Mutating a nanobody against ribosomal protein uL22

An aspartate on a helix of uL22, a protein of the large ribosomal subunit, places a negative charge right beside a hydrophobic patch of leucine, alanine and methionine. That surface was the site for the nanobody designs described here. All structures and outcomes were computed, and none was measured in an experiment.

Target sequence: MANGHRSQIKRERNAVKDTRPSAKLSYARVSVQKACFVLDAIRGKSLDEALAIVMYNPRYASSIIEKLLKSAAANAENNNGMDPSKLYVEECYANKGPTMKRVHPRAQGRAYRIEKRMSHITVVLNER

Starting nanobody: EVKLVESGGGLVQPGGSLRLSCAASGGIFNFKLTGWYRQTPGKQRDLVADIYFFGLAHYGDSVKGRFTISRDNTKNTVYLQMNSLKPEDTAVYYCARSIRLARRGKAEYYDYWGQGTQVTVSS

Modelled complex:
């Protein structure tokens, strides 16, 4: 990894690469819990079914995940030559992003401030 | 009731250009695939171009480099810009759209078809 070089930005000593088409949004303005609620509904579904679920779901997380599904589908066809009608959601997950306004740990003057929870959301597609 | 309305056809000289439009009316639509097909008398419909709602476009070999399919910002209208037209491009052009991620190039998978617009390329 790298810090810019996440330690070995430069090259990971482990050269294994994941070539599956995917899309990721870092620092999404949605909690991990809210993102996972939507991701659980689409995991394993065909791309068409997953799109239907998120496009008709009024939750904010659904709109974010809709954009990720679209981006991953474009990547699948453009970079991997895959057929969008055969795609399915092979993996999807959200990791906690920072909730760290450094102010939060020391801020007692106003009882508390509004915390902005974020997540890093990834969707991975494949043909089946 | 969904209707597809094609426009922009007509008579044009070889080497000329036309822009076809396909607009949808009759409701709010989330079309996932739109295609242009063309047909001459006595032959099957041939794929000219199609485009998925996420923007990836594909073209038949005989029109690559000359034709461009695109969508407007509202995604209710799809265009086919036809440049460097040849007499062989003379046909009835049909717009087709699907609300599903249909496999490309399979006319039977489209949910809606327009009435067709004539394009004639002739001196």
């Amino acid at each position: 990894m790298a810090n810019g070089h996440r330690s070995q930005i430069k090259r990971e000593r482990n050269a294994v690469k994941d070539t599956r088409p995917s899309a990721k949004l870092s620092y999404a303005r949605v909690s991990v819990q809210k993102a996972c609620f939507v991701l659980d509904a689409i995991r394993g579904k065909s791309l068409d079914e997953a799109l239907a679920i998120v496009m008709y779901n009024p939750r904010y997380a659904s709109s974010i995940i809709e954009k990720l599904l679209k981006s991953a589908a474009a990547n699948a066809e453009n970079n991997n030559g895959m057929d969008p009608s055969k795609l399915y959601v092979e993996e999807c997950y959200a990791n906690k992003g920072p909730t760290m306004k450094r102010v939060h740990p020391r801020a007692q003057g106003r009882a508390y401030r509004i915390e902005k929870r974020m997540s890093h959301i990834t969707v991975v597609l494949n043909e089946r | 009731e969904v209707k597809l309305v094609e426009s922009g056809g007509g008579l044009v000289q070889p080497g000329g250009s036309l822009r076809l439009s396909c607009a949808a009316s009759g409701g709010i639509f989330n079309f996932k695939l739109t295609g242009w097909y063309r047909q001459t008398p006595g032959k099957q419909r041939d794929l000219v171009a199609d485009i998925y709602f996420f923007g990836l476009a594909h073209y038949g070999d005989s029109v690559k480099g000359r034709f461009t399919i695109s969508r407007d910002n509202t995604k209710n209208t799809v265009y086919l810009q036809m440049n460097s037209l040849k007499p062989e491009d003379t046909a009835v052009y049909y717009c087709a759209r699907s609300i599903r991620l249909a496999r490309r190039g399979k006319a039977e998978y489209y949910d809606y078809w327009g009435q067709g617009t004539q394009v004639t390329v002739s001196s």

In the starting model, the binder's CDR1 reached that aspartate, target D48. CDR2 laid aromatic side chains across the target's helices, and CDR3 ran from target L47 to the loop residue D83. Each design was made from the parent sequence, meaning the best one so far, and compared with it. All mutations were in the binder.

The first design, R103D, reversed the charge of a CDR3 arginine that formed a salt bridge with target D83 while lying near target K86. The verdict was reduced predicted binding. No reliable pose emerged, but repulsion from D83 plausibly outweighed any attraction to K86.

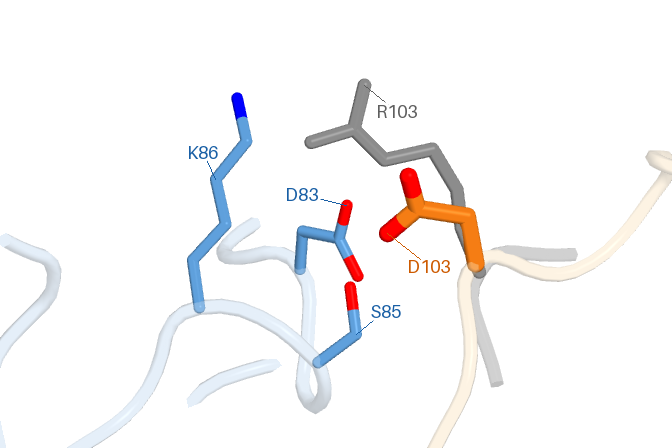
R103D beside target D83, S85 and K86, with the old side chain in gray, the new one in orange and target residues in blue. Only one of the repeated predictions is pictured each time, with dashes for its possible hydrogen bonds; only those that persist from model to model count as bonds in the text.

Y52S and L56N came together in CDR2, where the tyrosine had rested on target P84 and the leucine on target E77 and N78. This design was predicted to bind more loosely and could not be placed with confidence. Small polar side chains probably gave up useful packing, though neither mutation was tested alone.

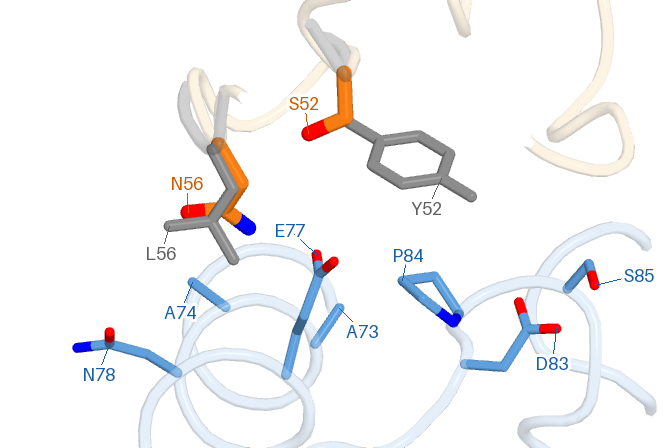
Y52S and L56N near target E77, N78 and P84.

F53S removed a CDR2 ring that lay against target L51 and K70. It was modelled as an affinity-reducing change, and its pose was uncertain. Serine was probably too small and polar to cover the leucine and the hydrocarbon stem of the lysine.

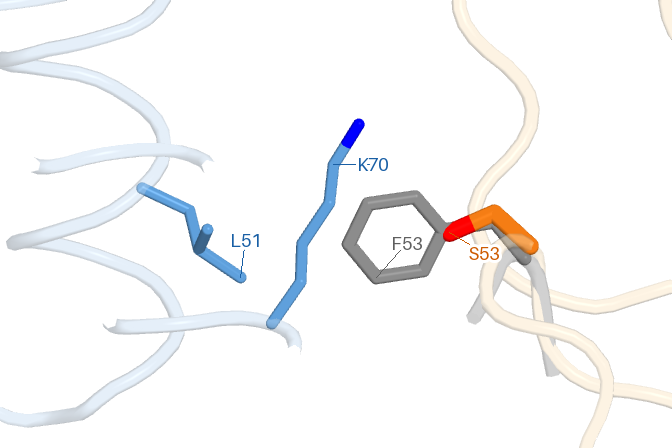
F53S beside target L51 and K70.

F53D replaced the same ring, on target L51 and K70, with an acid. The mutation compromised predicted affinity and left no dependable pose. Aspartate likely lost the same packing as serine, and its charge would be costly to bury.

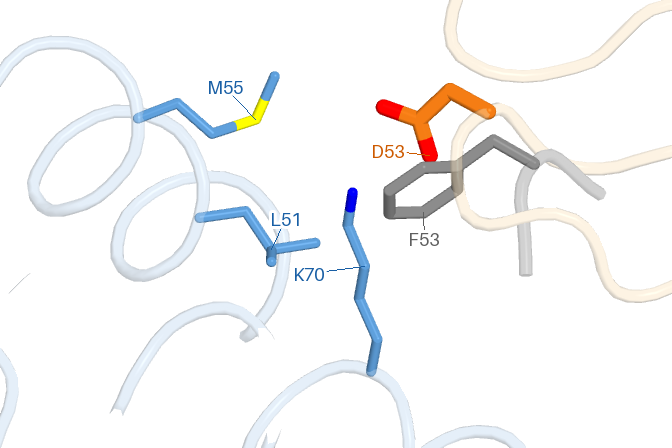
F53D among target L51, M55 and K70.

The next design paired F54I with R103G. In CDR2, F54 had touched target A73, A74 and P84, while R103 had bridged to target D83. With both applied, binding was expected to weaken. The geometry was unresolved, and the lost ring, the lost charge or the flexibility of glycine could each have contributed.

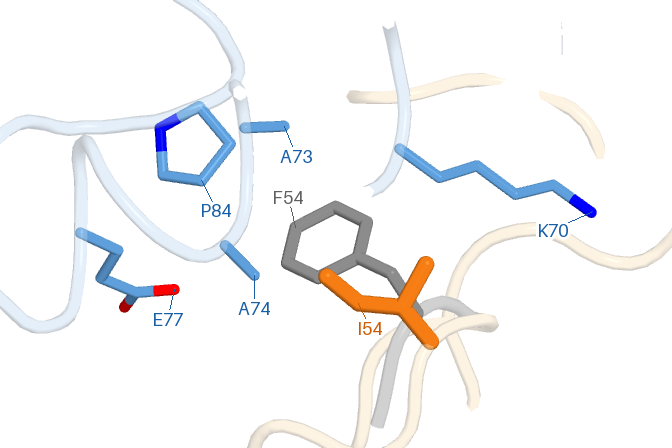
F54I near target A73, A74 and P84.

H58N and L101Y altered a CDR2 histidine hydrogen-bonded to target E77 and a CDR3 leucine nestled against target L47 and D48, with its backbone bonded to D48. The computed verdict was reduced binding, without a trustworthy pose. Tyrosine may have been too bulky, but its effect could not be separated from the asparagine's.

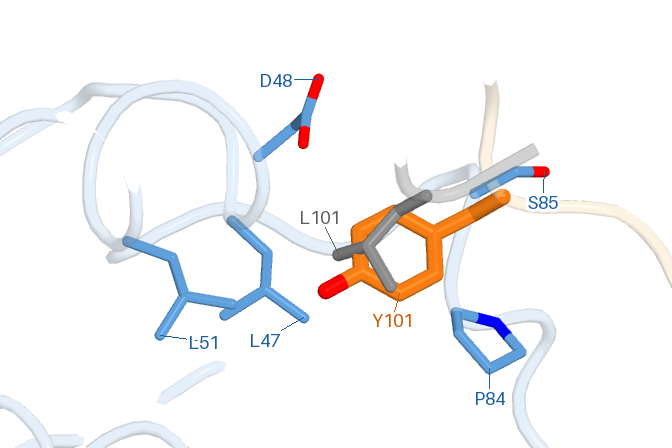
L101Y beside target L47, D48 and S85.

R104K exchanged one positive residue for another at a CDR3 position that only grazed target E77. The design was predicted to hold the target more loosely, and its placement was uncertain. So faint a starting contact did not explain the loss.

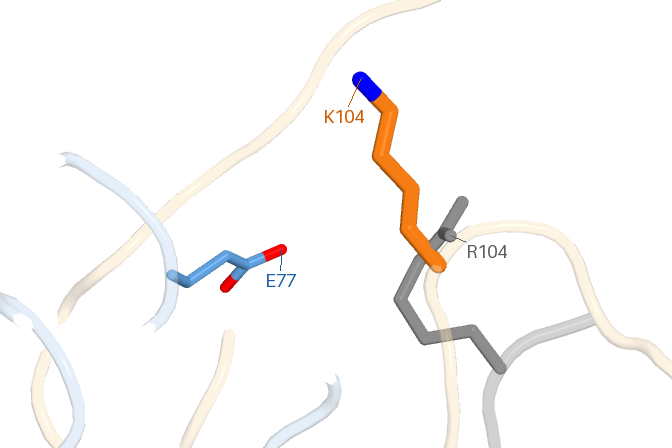
R104K near target E77.

F53W enlarged the ring on target L51 and K70, while R103S removed the salt bridge to target D83 and the positive charge near target K86. The pair was modelled as affinity-enhancing and became the parent sequence. W53 hydrogen-bonded to target D48 and covered target L51, A52 and M55, and S103 hydrogen-bonded to D83. The binder also shifted: F54 left target A73 and P84 for L47 and L51, L101 reached target S85, and L56 came off target E77. Tryptophan probably suited this spot because it offers a broad nonpolar face and an NH for the neighboring acid, although this design alone could not divide the credit.

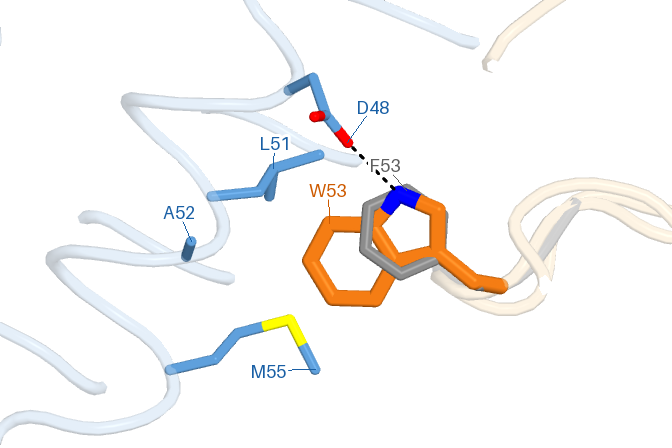
F53W among target D48, L51, A52 and M55.

H58K replaced the histidine that leaned on target E77 and hydrogen-bonded to it. The mutation greatly boosted predicted affinity and was carried forward. The lysine hardly touched E77, while binder L56 gained packing against target P84. A positive charge near the glutamate, or a better-seated CDR2, may have helped, but the contacts did not account for so large a gain.

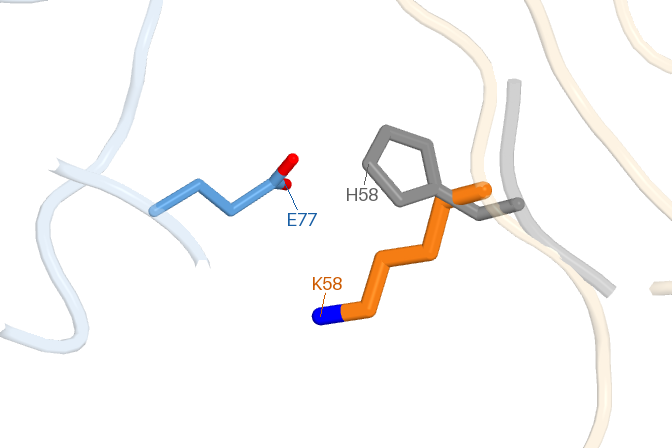
H58K near target E77.

S103R restored the original arginine in place of the serine bonded to target D83. With it applied, binding was expected to weaken. The arginine lay against D83 without recovering its salt bridge, which suggested that the shifted pose suited a short hydrogen-bonding side chain better.

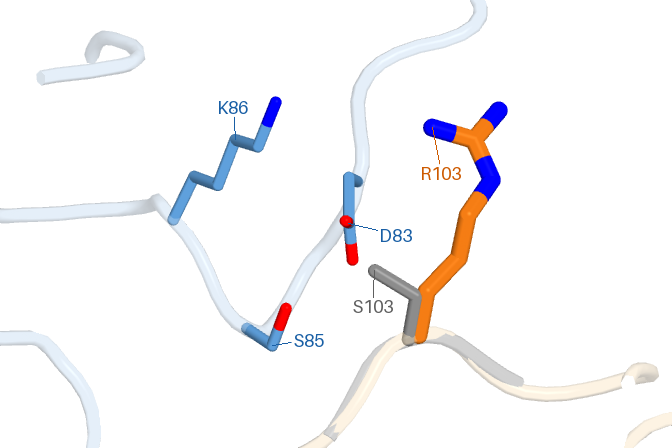
S103R beside target D83, S85 and K86.

F54Y added a hydroxyl to the ring on target L47 and L51, and S103P removed the hydroxyl bonded to target D83. The prediction was reduced binding. Y54 kept L51 and made a backbone hydrogen bond with target K70 but lost L47, and P103 merely rested on D83. Binder K58 gained a salt bridge to target E77, while L56 left target P84. The new polar contacts apparently did not repay the losses, whichever mutation was responsible.

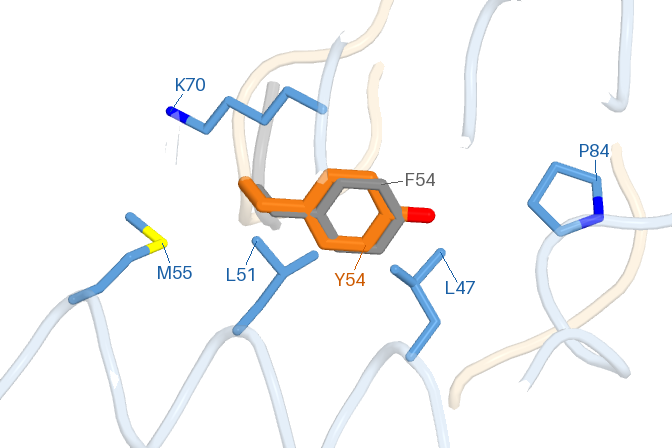
F54Y among target L47, L51 and K70.

Y52M put a flexible chain in place of the ring on target P84. This design was computed to bind less tightly. Methionine still touched P84, so the contacts gave no clear cause, though aromatic rings often stack especially well on proline.

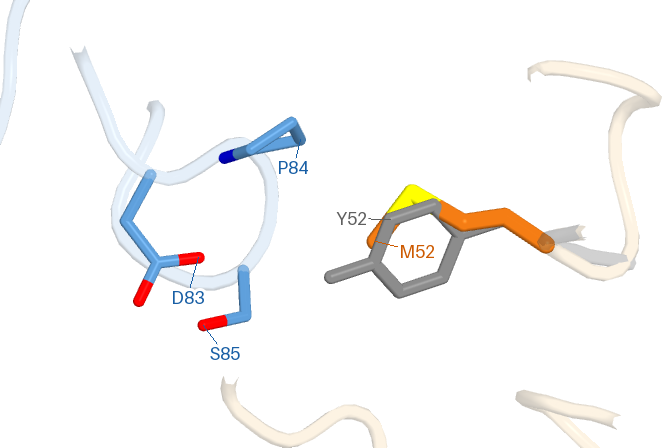
Y52M beside target D83, P84 and S85.

R104Y replaced an arginine that, in the current parent sequence, formed a salt bridge with target E77. It was modelled as a strongly affinity-reducing change, with no credible pose. Tyrosine could not supply the charge, and the earlier result with lysine hinted that arginine's reach or shape mattered too.

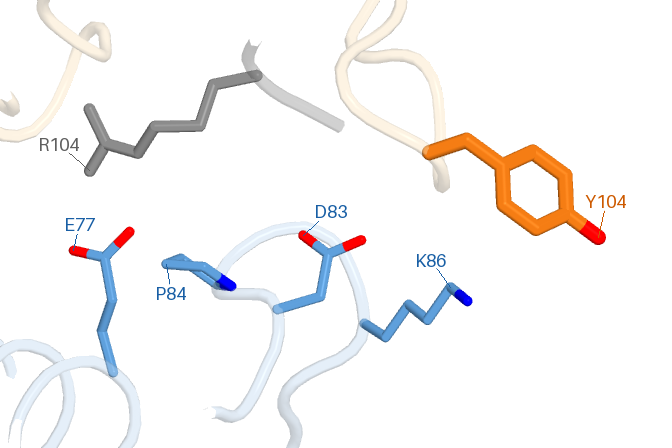
R104Y near target E77, D83, P84 and K86.

F54M changed the phenylalanine lying on target L47 and L51. The mutation severely compromised predicted affinity. Like tyrosine before it, methionine kept L51 and made a backbone hydrogen bond with target K70 but lost L47. A flat, wholly nonpolar ring seemed to fit these leucines best.

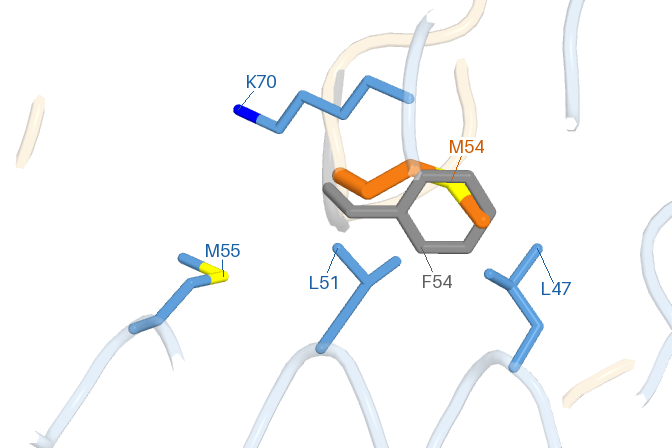
F54M among target L47, L51, M55 and K70.

K32N and S103T altered the CDR1 lysine salt-bridged to target D48 and the serine bonded to target D83. With both applied, binding was expected to weaken sharply, and the binder could not be positioned reliably. Losing the salt bridge was a plausible cause, but threonine's extra methyl group could also have interfered.

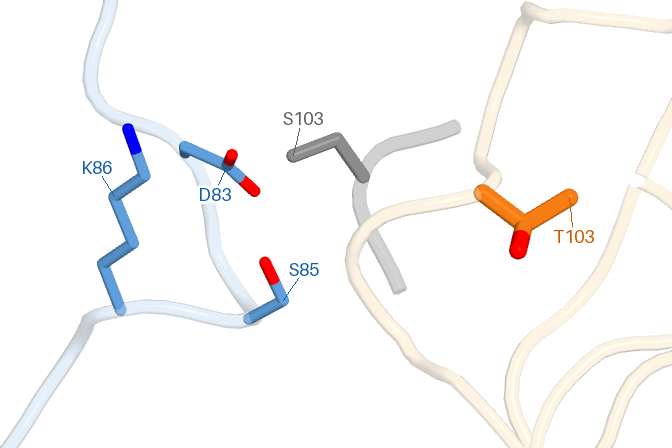
S103T beside target D83, S85 and K86.

L101M swapped the branched leucine on target D48 and S85 for a longer, unbranched chain. The verdict was improved predicted binding, and this design became the parent sequence. Methionine kept the same partners. Binder S103 gained a hydrogen bond to S85, while W53 stopped packing against D48 but stayed hydrogen-bonded to it. The more flexible side chain may have let CDR3 settle better.

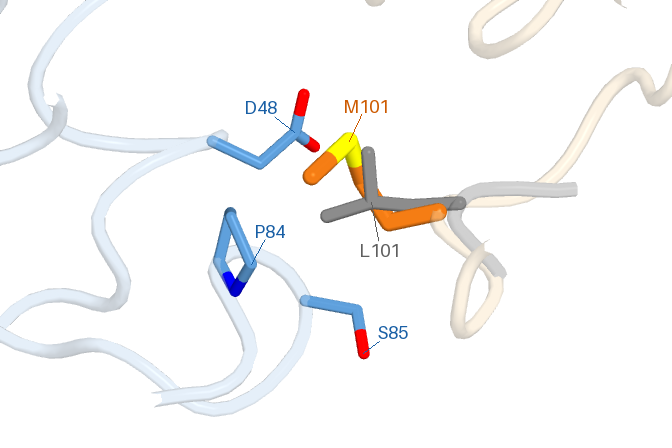
L101M among target D48, P84 and S85.

K32R changed the lysine that lay against target D48 and formed a salt bridge with it. The design was predicted to bind about as well as the parent sequence, which was retained. Arginine preserved the bridge, suggesting that positive charge mattered more here than exact shape.

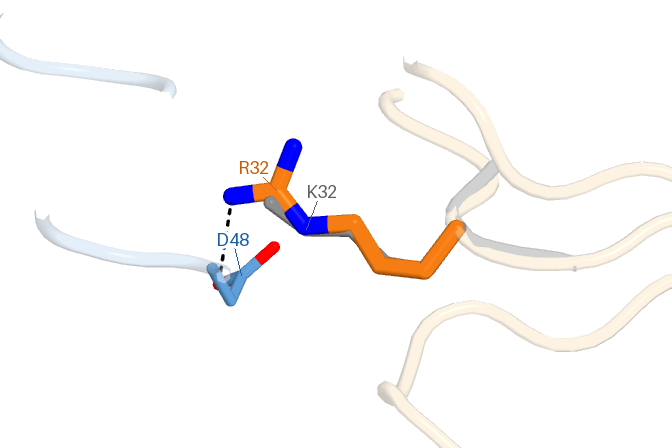
K32R beside target D48.

W53F and M101L returned two positions to their starting residues. The tryptophan had bonded to target D48 and covered L51, A52 and M55, and the methionine had touched target D48 and S85. The pair was modelled as affinity-reducing. F53 contacted target L51, M55 and K70 without the hydrogen bond, while L101 met target L47, D48 and P84 and bonded to D48 through the backbone. The binder moved again, bringing N30 onto target M55, K32 onto target L51 and Y52 onto target E77, but pulling F54 off target L47 and L51 and L56 off target A73. This suggested that the replaced residues had helped hold F54 on the leucines.

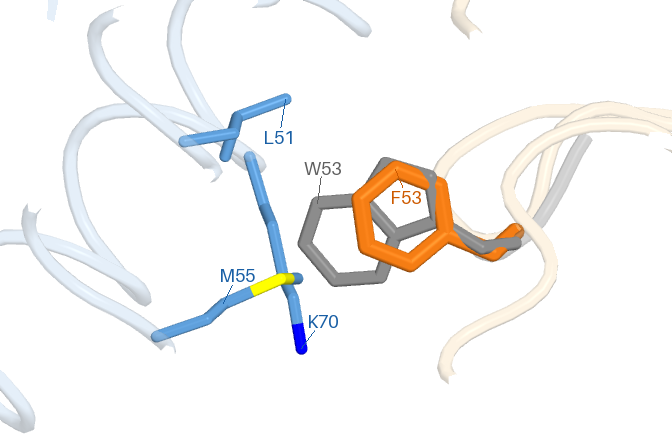
W53F among target L51, M55 and K70.

The best design overall carried F53W, H58K, L101M and R103S. It was predicted to bind far better than the starting nanobody, and its interface was modelled with confidence.

Final sequence: EVKLVESGGGLVQPGGSLRLSCAASGGIFNFKLTGWYRQTPGKQRDLVADIYWFGLAKYGDSVKGRFTISRDNTKNTVYLQMNSLKPEDTAVYYCARSIRMASRGKAEYYDYWGQGTQVTVSS

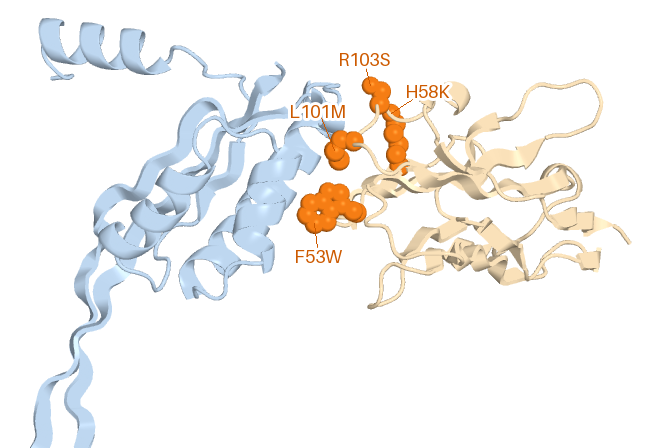
The whole final complex, with the target in pale blue, the binder in pale orange and side chains that differ from the start as orange spheres.

Against this target, the predictions favored a hydrophobic, largely aromatic CDR2. Tryptophan at binder position 53 covered target L51, A52 and M55 while bonding to D48, and phenylalanine at 54 sat on target L47 and L51. Tyrosine at 52 met target P84, as did leucine at 56, which also covered target A73 and A74. In CDR3, methionine was preferred to leucine at 101.

Around that core, the predictions favored partners for the target's acids: lysine or arginine at binder position 32 for D48, arginine at 104 for E77, and serine at 103 for D83 and nearby S85. Lysine at 58 was strongly preferred to histidine despite little direct contact. The changes to avoid, by the same predictions, were small polar residues at 53, an acid facing target D83, methionine in place of the rings at 52 and 54, and replacing R104, even with lysine.